The starting design was a 69-residue, largely helical minibinder, and its target was a bacterial diamine N-acetyltransferase. The model could not place this binder on the target with confidence, so none of its residues began with a dependable contact. All structures and binding effects described here were computed, not measured.

Target sequence: MLEEVKNYKLKHKNLKLIPITTKNYWEIGWLELKKEQEEFVGDNFKSMAYAYATVMEGKYAKAFGIYDGDESIGFLLIGHNSYSFEGCPKTLMHSYDLWRIMIDKDYQNIGYGKDAVKLAIDYILTFPDGEEDIITTSYVEGNECAKHIYESFGFKPNGDNYEDEITLVLKVK

Starting binder sequence: SELLAGDAIHEIAKANGVSGPLQRRFLRHLAQRGVDLFDPFSRVKDRVAELAYDVFEPEQARALEEGMR

Computed backbone of the complex, before any changes:
């Protein structure tokens, strides 16, 4: 159980997660994706706003900058029980969710993405908002890089797709 | 209405061809030096221009300073 996660060693040994504060908000907010991954202006800012709104509703969300030493290279957002609306897929109701993970365009394709997923899983496994049995994530159909990374850690499709979003589940208990 | 410093600096840096990593180094430096990036840019722009010389080569720091006017 979780053997792929446990056996994976970071390619970038100094990589760490630093919570978003007013000191790094702008630095992380302006991270960019490649043009083929184009997002509308300030997607990390939008994700931070969503995290704030989630917390104000009494729910859990945690946003981080991803740092290699002093270099800010990415962003991730973790939720817990984020799907609590009527009609939501039941498999997502009692999970930690990797809502967003991005690596800045200048740092892509050199192993930071896989390292970041490992760090996110390790953080979730501390169960910061209570114990759960699964981690969920999704990727857009056709994104072979994301698919490969998630499958390498044991994430598996569960059939709860929405349009071109493929939902993946990792059992952690 | 006025742009916040964080937004204005991003626009000026981009207009002057500053790389993403170097822009982020500058934003971090400003925060470390006590510049409030949530202030209106007009309030902090002279201090921001001064601090650009800590991060950028003199020629580029001058170009950025001119862009802040």
């Amino acid at each position: 159980m979780l053997e792929e996660v446990k056996n994976y060693k970071l390619k970038h040994k100094n990589l760490k997660l630093i919570p978003i504060t007013t000191k790094n908000y702008w630095e992380i907010g302006w991270l960019e994706l490649k043009k083929e991954q184009e997002e509308f202006v300030g997607d990390n800012f939008k994700s931070m706003a969503y995290a704030y709104a989630t917390v104000m509703e009494g729910k859990y969300a945690k946003a981080f900058g991803i740092y290699d030493g002093d270099e800010s290279i990415g962003f991730l957002l973790i939720g817990h029980n984020s799907y609590s609306f009527e009609g939501c897929p039941k498999t997502l109701m009692h999970s930690y969710d990797l809502w967003r993970i991005m690596i800045d365009k200048d740092y892509q394709n050199i192993g930071y993405g896989k390292d970041a997923v490992k760090l996110a899983i390790d953080y979730i496994l501390t169960f910061p908002d209570g114990e759960e049995d699964i981690i969920t994530t999704s990727y857009v159909e056709g994104n072979e890089c994301a698919k490969h990374i998630y499958e390498s850690f044991g994430f598996k499709p569960n059939g709860d797709n929405y349009e071109d979003e493929i939902t993946l589940v990792l059992k952690v208990k | 209405s006025e742009l916040l410093a964080g937004d204005a600096i991003h626009e000026i840096a981009k207009a002057n061809g500053v790389s993403g990593p170097l822009q982020r180094r500058f934003l971090r430096h400003l925060a470390q030096r006590g510049v409030d990036l949530f202030d209106p840019f007009s309030r902090v722009k002279d201090r921001v221009a001064e601090l650009a010389y800590d991060v950028f080569e003199p020629e580029q720091a001058r170009a950025l300073e001119e862009g802040m006017r």

Each step mutated the template, meaning the best design so far, and was compared with it. Mutations always refer to the binder.

The first step introduced G6Y and D7V in helix 1, where neither old residue had a known partner. The pair was predicted to weaken binding. Adding an aromatic ring and removing a negative charge left the binder without a settled position.

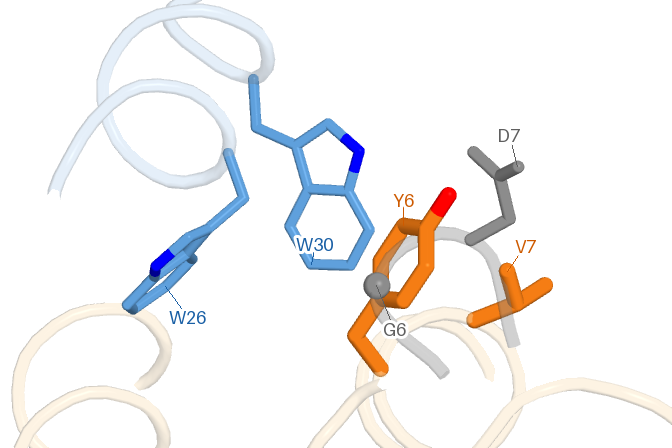
G6Y and D7V near target W26 and W30, with old side chains in gray, new ones in orange and target residues in blue. These views use one predicted model apiece and draw its polar contacts as dashes; the discussion ignores those that don't recur across predictions.

Step 2 combined L4I, in the loop before helix 1, with G6E, again at positions with no established contacts. This design ranked worse. Its placement stayed uncertain, leaving no interface from which to read a cause.

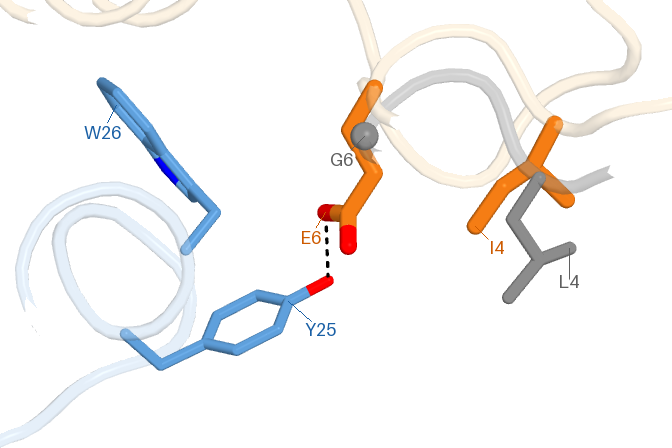
L4I and G6E with target Y25 and W26.

Step 3 brought together D7E in helix 1, F38S in the loop after helix 2, and R43E in helix 3. None of the old residues had a reliable partner. The prediction came out about even, and the template stayed. The variant did show contacts: binder E7 lay against target W26, and binder S38 formed hydrogen bonds to target Y25 and W26, while binder E43 made no consistent contact. Plausible contacts alone were evidently not enough to improve a design.

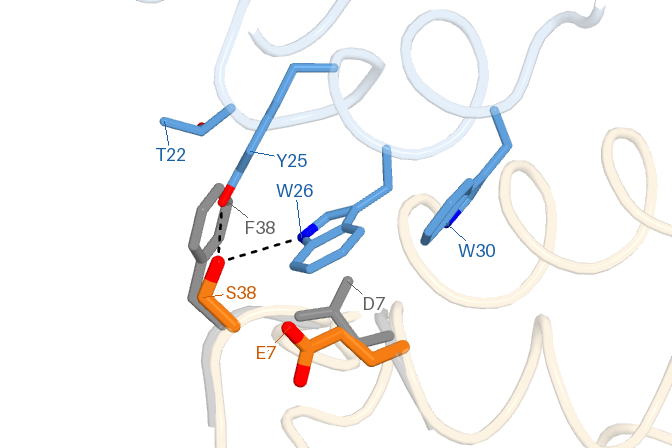
D7E and F38S with target T22, Y25, W26 and W30.

In step 4, G6Y returned alongside L37V and F38L, which shrank neighboring hydrophobic loop residues of unknown role. The combination came out behind in the prediction. No trustworthy pose emerged, and the cost could not be divided between helix and loop.

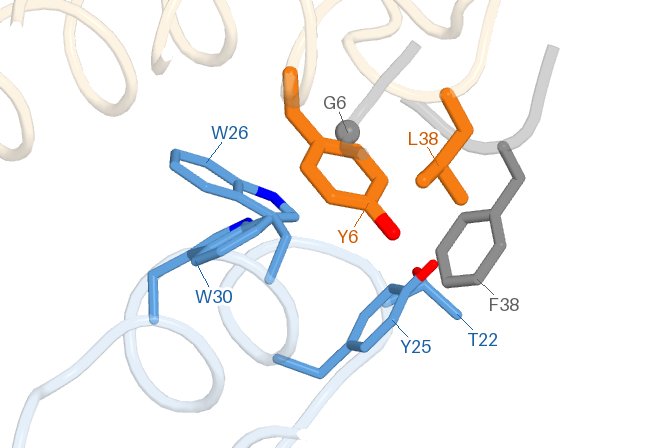
G6Y and F38L with target T22, Y25, W26 and W30.

Step 5 made K14N in helix 1 and L27F and R28L in helix 2, none of which had defined contacts to lose. Binding was predicted to weaken. The binder had given up positive charge and gained hydrophobic bulk, but without a reliable pose neither could be blamed.

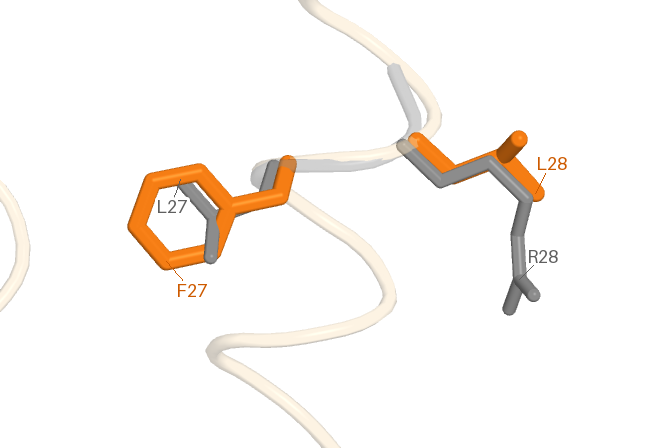
L27F and R28L, with the old binder overlaid on the new pose and no target residue close enough to draw.

Step 6 tried K14R in helix 1, R24M in helix 2 and L37I in the loop, all at sites with unresolved partners. It ranked worse, and its position on the target remained unclear. The sharpest chemical change was R24M, which kept a long side chain but removed its charge, although its effect was not isolated.

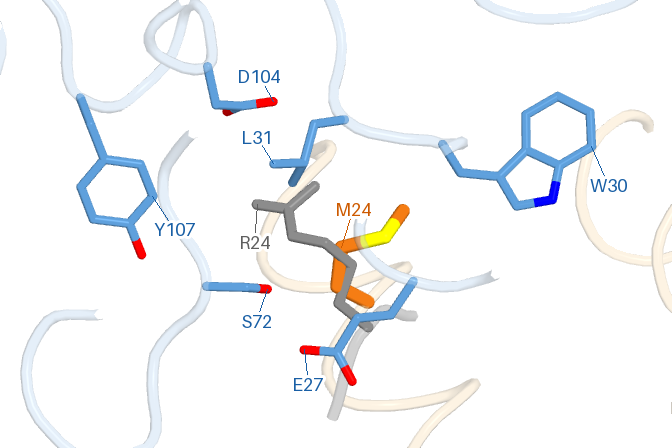
R24M with target E27, W30, L31, S72, D104 and Y107.

Step 7 stayed within helix 2, making Q23R, L27M and R28A where no contacts had been established. The ranking was essentially unchanged, so the template was kept. Moving an arginine along the helix and exchanging leucine for methionine had not settled the pose.

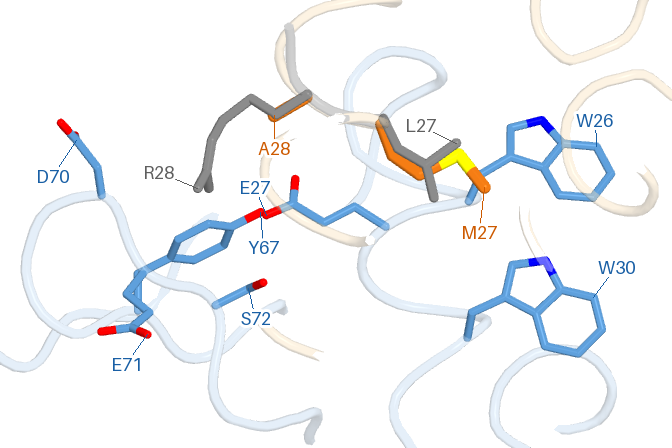
L27M and R28A with target W26, E27, W30, Y67, D70, E71 and S72.

Step 8 tested A31P alone, at a helix 2 alanine with no known partner. The mutation was predicted to weaken binding, and placement was still doubtful. Proline lacks the backbone NH that a helix uses for hydrogen bonding, so it may have disturbed the binder's own structure.

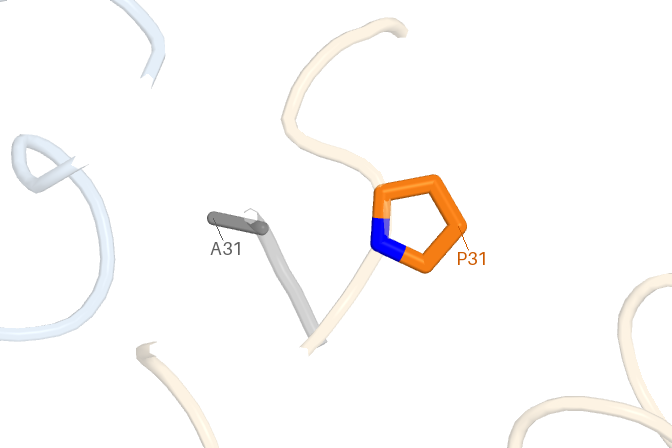
A31P, with the old binder overlaid on the new pose and no target residue near enough to show.

Step 9 made G6M, giving a long, flexible side chain to a helix 1 glycine without defined contacts. It came out behind in the prediction, with no dependable pose. Tyrosine, glutamate and now methionine at position 6 had all appeared in poorer designs. They differ chemically but are all sizeable, which suggested limited room there.

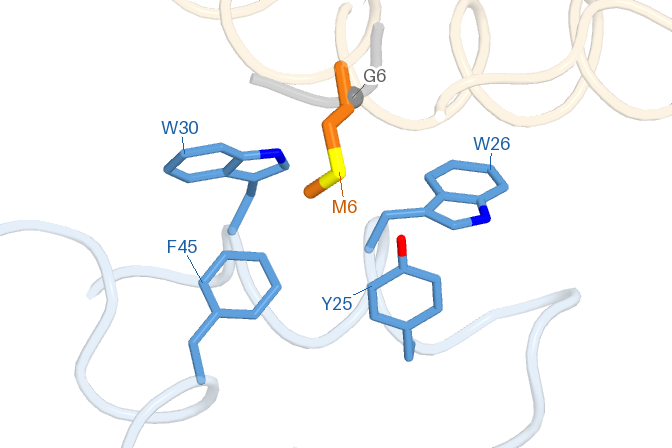
G6M with target Y25, W26, W30 and F45.

Step 10 placed small polar residues in helix 2 and the following loop through P21N, R24N and F38T. The old residues had no assigned partners. This variant ranked worse, and its pose was too uncertain to explain why.

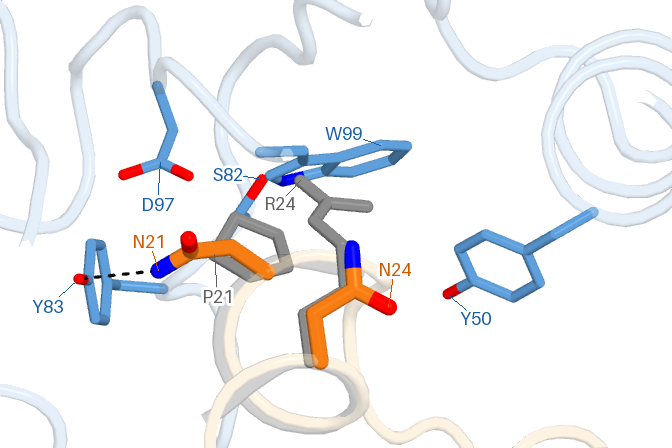
P21N and R24N, with the old binder overlaid on the new pose, beside target Y50, S82, Y83, D97 and W99.

Step 11 paired Q23I with R24S, at adjacent helix 2 positions whose contacts were unknown. Predicted binding weakened, and the binder again found no clear seat. Every design lacking binder R24 had so far done worse, though always with other mutations present.

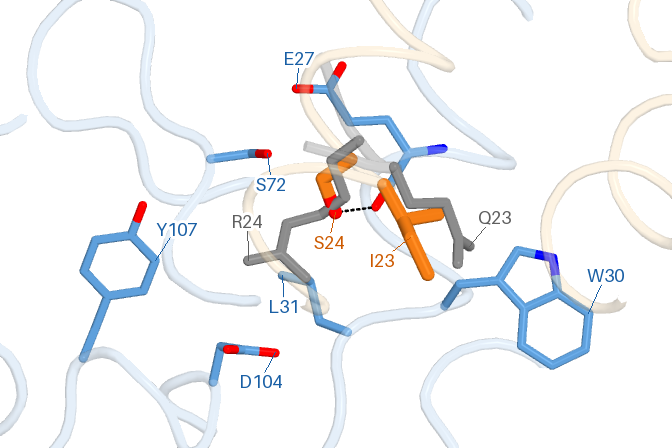
Q23I and R24S with target E27, W30, L31, S72, D104 and Y107.

Step 12 combined H10R in helix 1 with L27A and A31S in helix 2, none of them previously tied to a target residue. The design came out ahead in the prediction and became the template, carrying all three mutations forward.

The binder now had a credible pose. Its R10 rested against target W30 and donated a hydrogen bond to that residue's backbone. Binder A27 packed against target E27 and W30, and binder S31 formed a hydrogen bond to the backbone of target K23. Arginine suits an exposed tryptophan because it can lie along the ring while its tip reaches a polar partner, and the small alanine may have let helix 2 approach more closely. No single mutation could be given the credit.

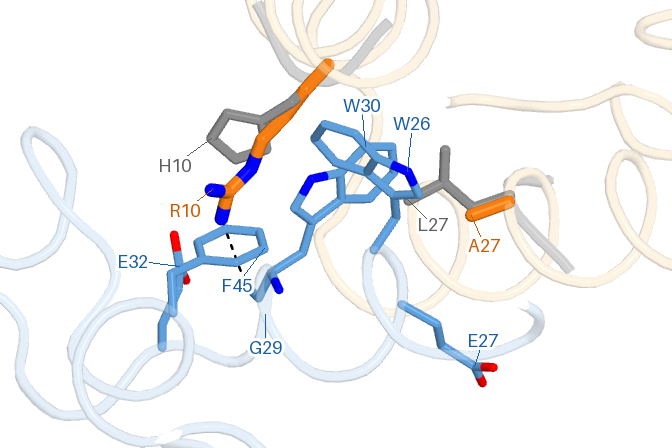
H10R and L27A with target W26, E27, G29, W30, E32 and F45.

Step 13 made P21A and L37E. Binder P21, in helix 2, had only grazed target E71, D106 and Y107, while binder L37, in the loop, had leaned on target W26. The design ranked about the same and was not adopted.

Binder A21 still brushed target E71 and Y107, and binder E37 lay against target Y25 and W26. Target W26 lost contact with binder L4, D7 and F38 but gained binder I9 and A27, and binder R24 formed a salt bridge with target E71. The gains and losses may simply have balanced.

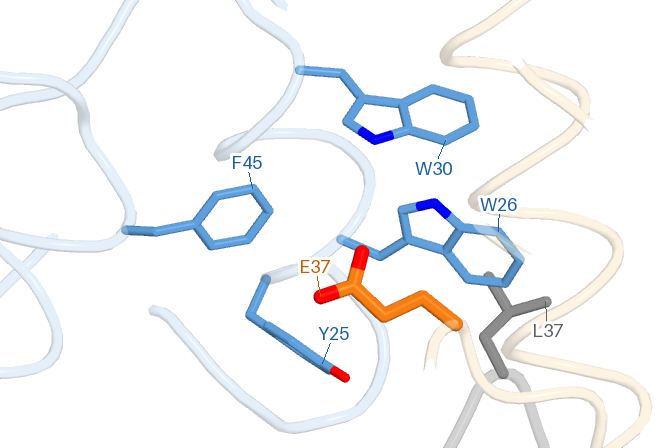
L37E with target Y25, W26, W30 and F45.

Step 14 tested R24H alone. This helix 2 arginine had packed against target E27, W30 and L31, formed hydrogen bonds to the backbone and side chain of target S72, and made a salt bridge with target D104. The mutation was predicted to weaken binding greatly, and the pose was no longer reliable. Histidine is shorter and mostly uncharged, so it probably could not reach past the tryptophan to the polar partners. The same need for length and charge would fit the earlier results with methionine, asparagine and serine.

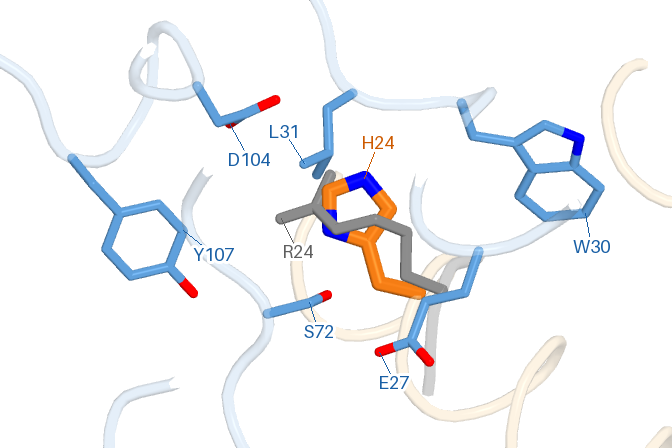
R24H with target E27, W30, L31, S72, D104 and Y107.

Step 15 introduced D7I, A27M and F38W. In the template, binder D7 had touched target W26, binder A27 had sat against target E27 and W30, and binder F38 had covered target T22, Y25 and W26. The variant ranked worse and lost its defined placement. Extra bulk at position 27 or 38 may have crowded the interface, but the mutations were not separated.

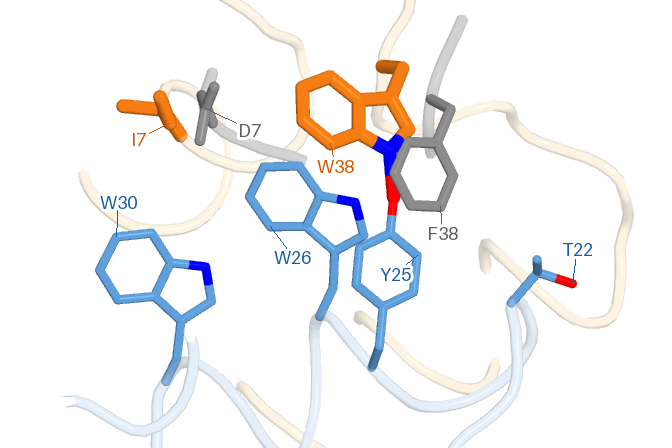
D7I and F38W with target T22, Y25, W26 and W30.

Step 16 paired G6A with F38Y. Binder G6 had made only faint contact with target W26 and W30, and binder F38 had met target T22, Y25 and W26. This design came out far ahead in the prediction, and both mutations entered the template.

Binder A6 and Y38 both packed against target W26, which no longer touched binder L4 or D7. Binder R28 gained a salt bridge with target D70. Alanine favors a helix more than glycine does, and its methyl group may have filled a space too tight for the larger residues tried there. Tyrosine preserved an aromatic ring at position 38. How much each mutation contributed remained unknown.

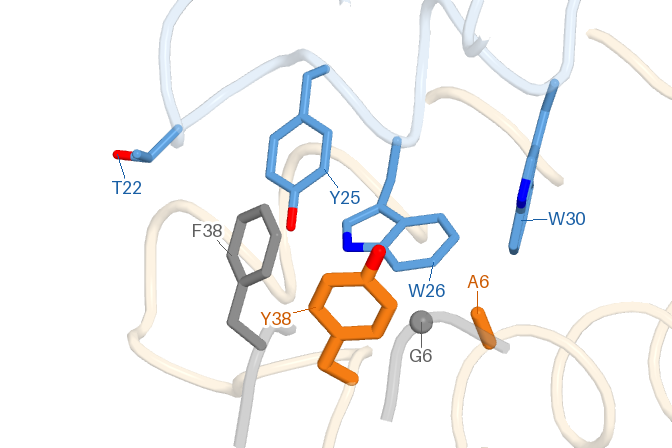
G6A and F38Y with target T22, Y25, W26 and W30.

Step 17 made the single mutation L37F, at the loop leucine that had rested on target W26. It was predicted to strengthen binding and was carried forward. Binder F37 reached both target W26 and W30, and binder A27 added a contact with target W26. A broad, flat ring probably covered these tryptophans better than leucine could. Valine, isoleucine and glutamate lack such a ring, and none had appeared in an improved design.

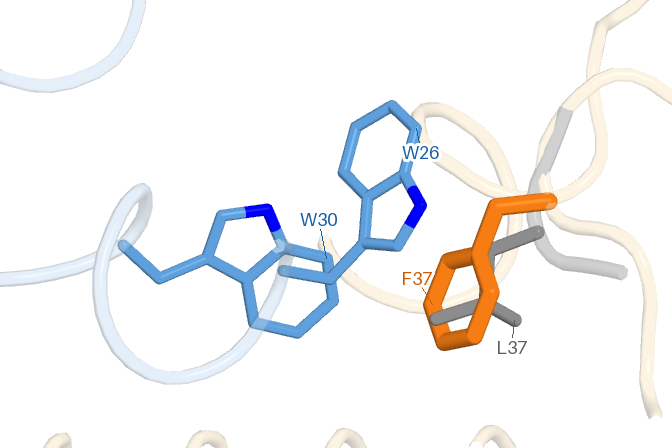
L37F with target W26 and W30.

Step 18 combined R10I with R24Y. Binder R10 had lain against target W30, bonded to its backbone and, by now, formed a salt bridge with target E32. Binder R24 had packed against target E27, W30 and L31, made hydrogen bonds with target S72, and paired with the charges of target E71 and D104. The variant ranked far worse, and the model could no longer place it with confidence. Isoleucine and tyrosine offer packing surface but cannot form salt bridges, which probably mattered beside so many acidic residues. Step 14 had shown that replacing R24 could cause such a drop by itself, so the cost of R10I was unclear.

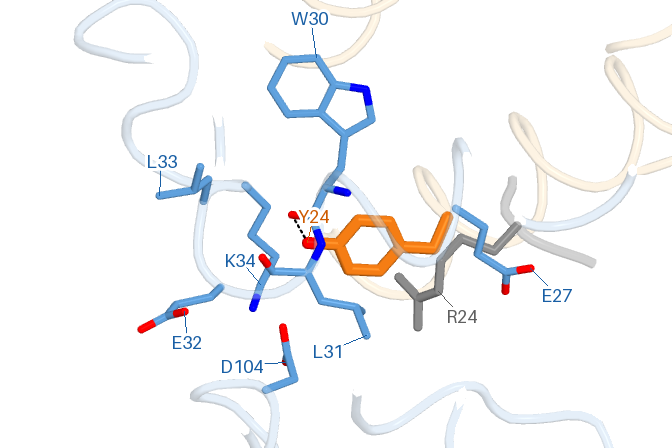
R10I and R24Y with target E27, W30, L31, E32, L33, K34 and D104.

The best design was therefore the template from step 17, carrying G6A, H10R, L27A, A31S, L37F and F38Y. It ranked far better than the start and had a confidently predicted interface.

Final binder sequence: SELLAADAIREIAKANGVSGPLQRRFARHLSQRGVDFYDPFSRVKDRVAELAYDVFEPEQARALEEGMR

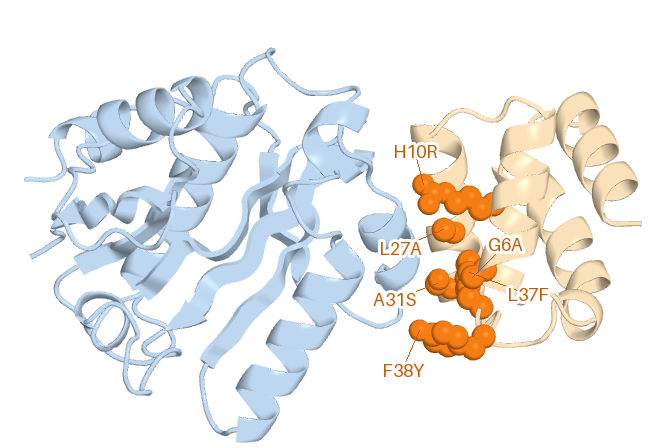
The whole final complex, with the target in pale blue, the binder in pale orange and side chains that differ from the start as orange spheres.

The predictions favored a binder that covered the target's helical tryptophans, W26 and W30, and supplied positive charge to the acidic residues around them. The cover came from small and aromatic side chains: alanine at binder positions 6 and 27, phenylalanine at 37 and tyrosine at 38, with binder Q23 also against target W30. Only the phenylalanine's benefit was shown in isolation. At the edges, binder P21 met target Y107, and binder S31 met target K23.

For charge, the predictions favored arginine, most clearly at binder position 24, where it reached target E71, S72 and D104. Binder R10 paired with target E32 and binder R25 with target E71, while binder R28 engaged target E27 and the backbone of target D70. The computed results argued against replacing binder R24, putting a large residue at position 6 or placing proline at position 31. More tentatively, they also disfavored bulk at position 27, valine or isoleucine at 37, and leucine, threonine or tryptophan at 38.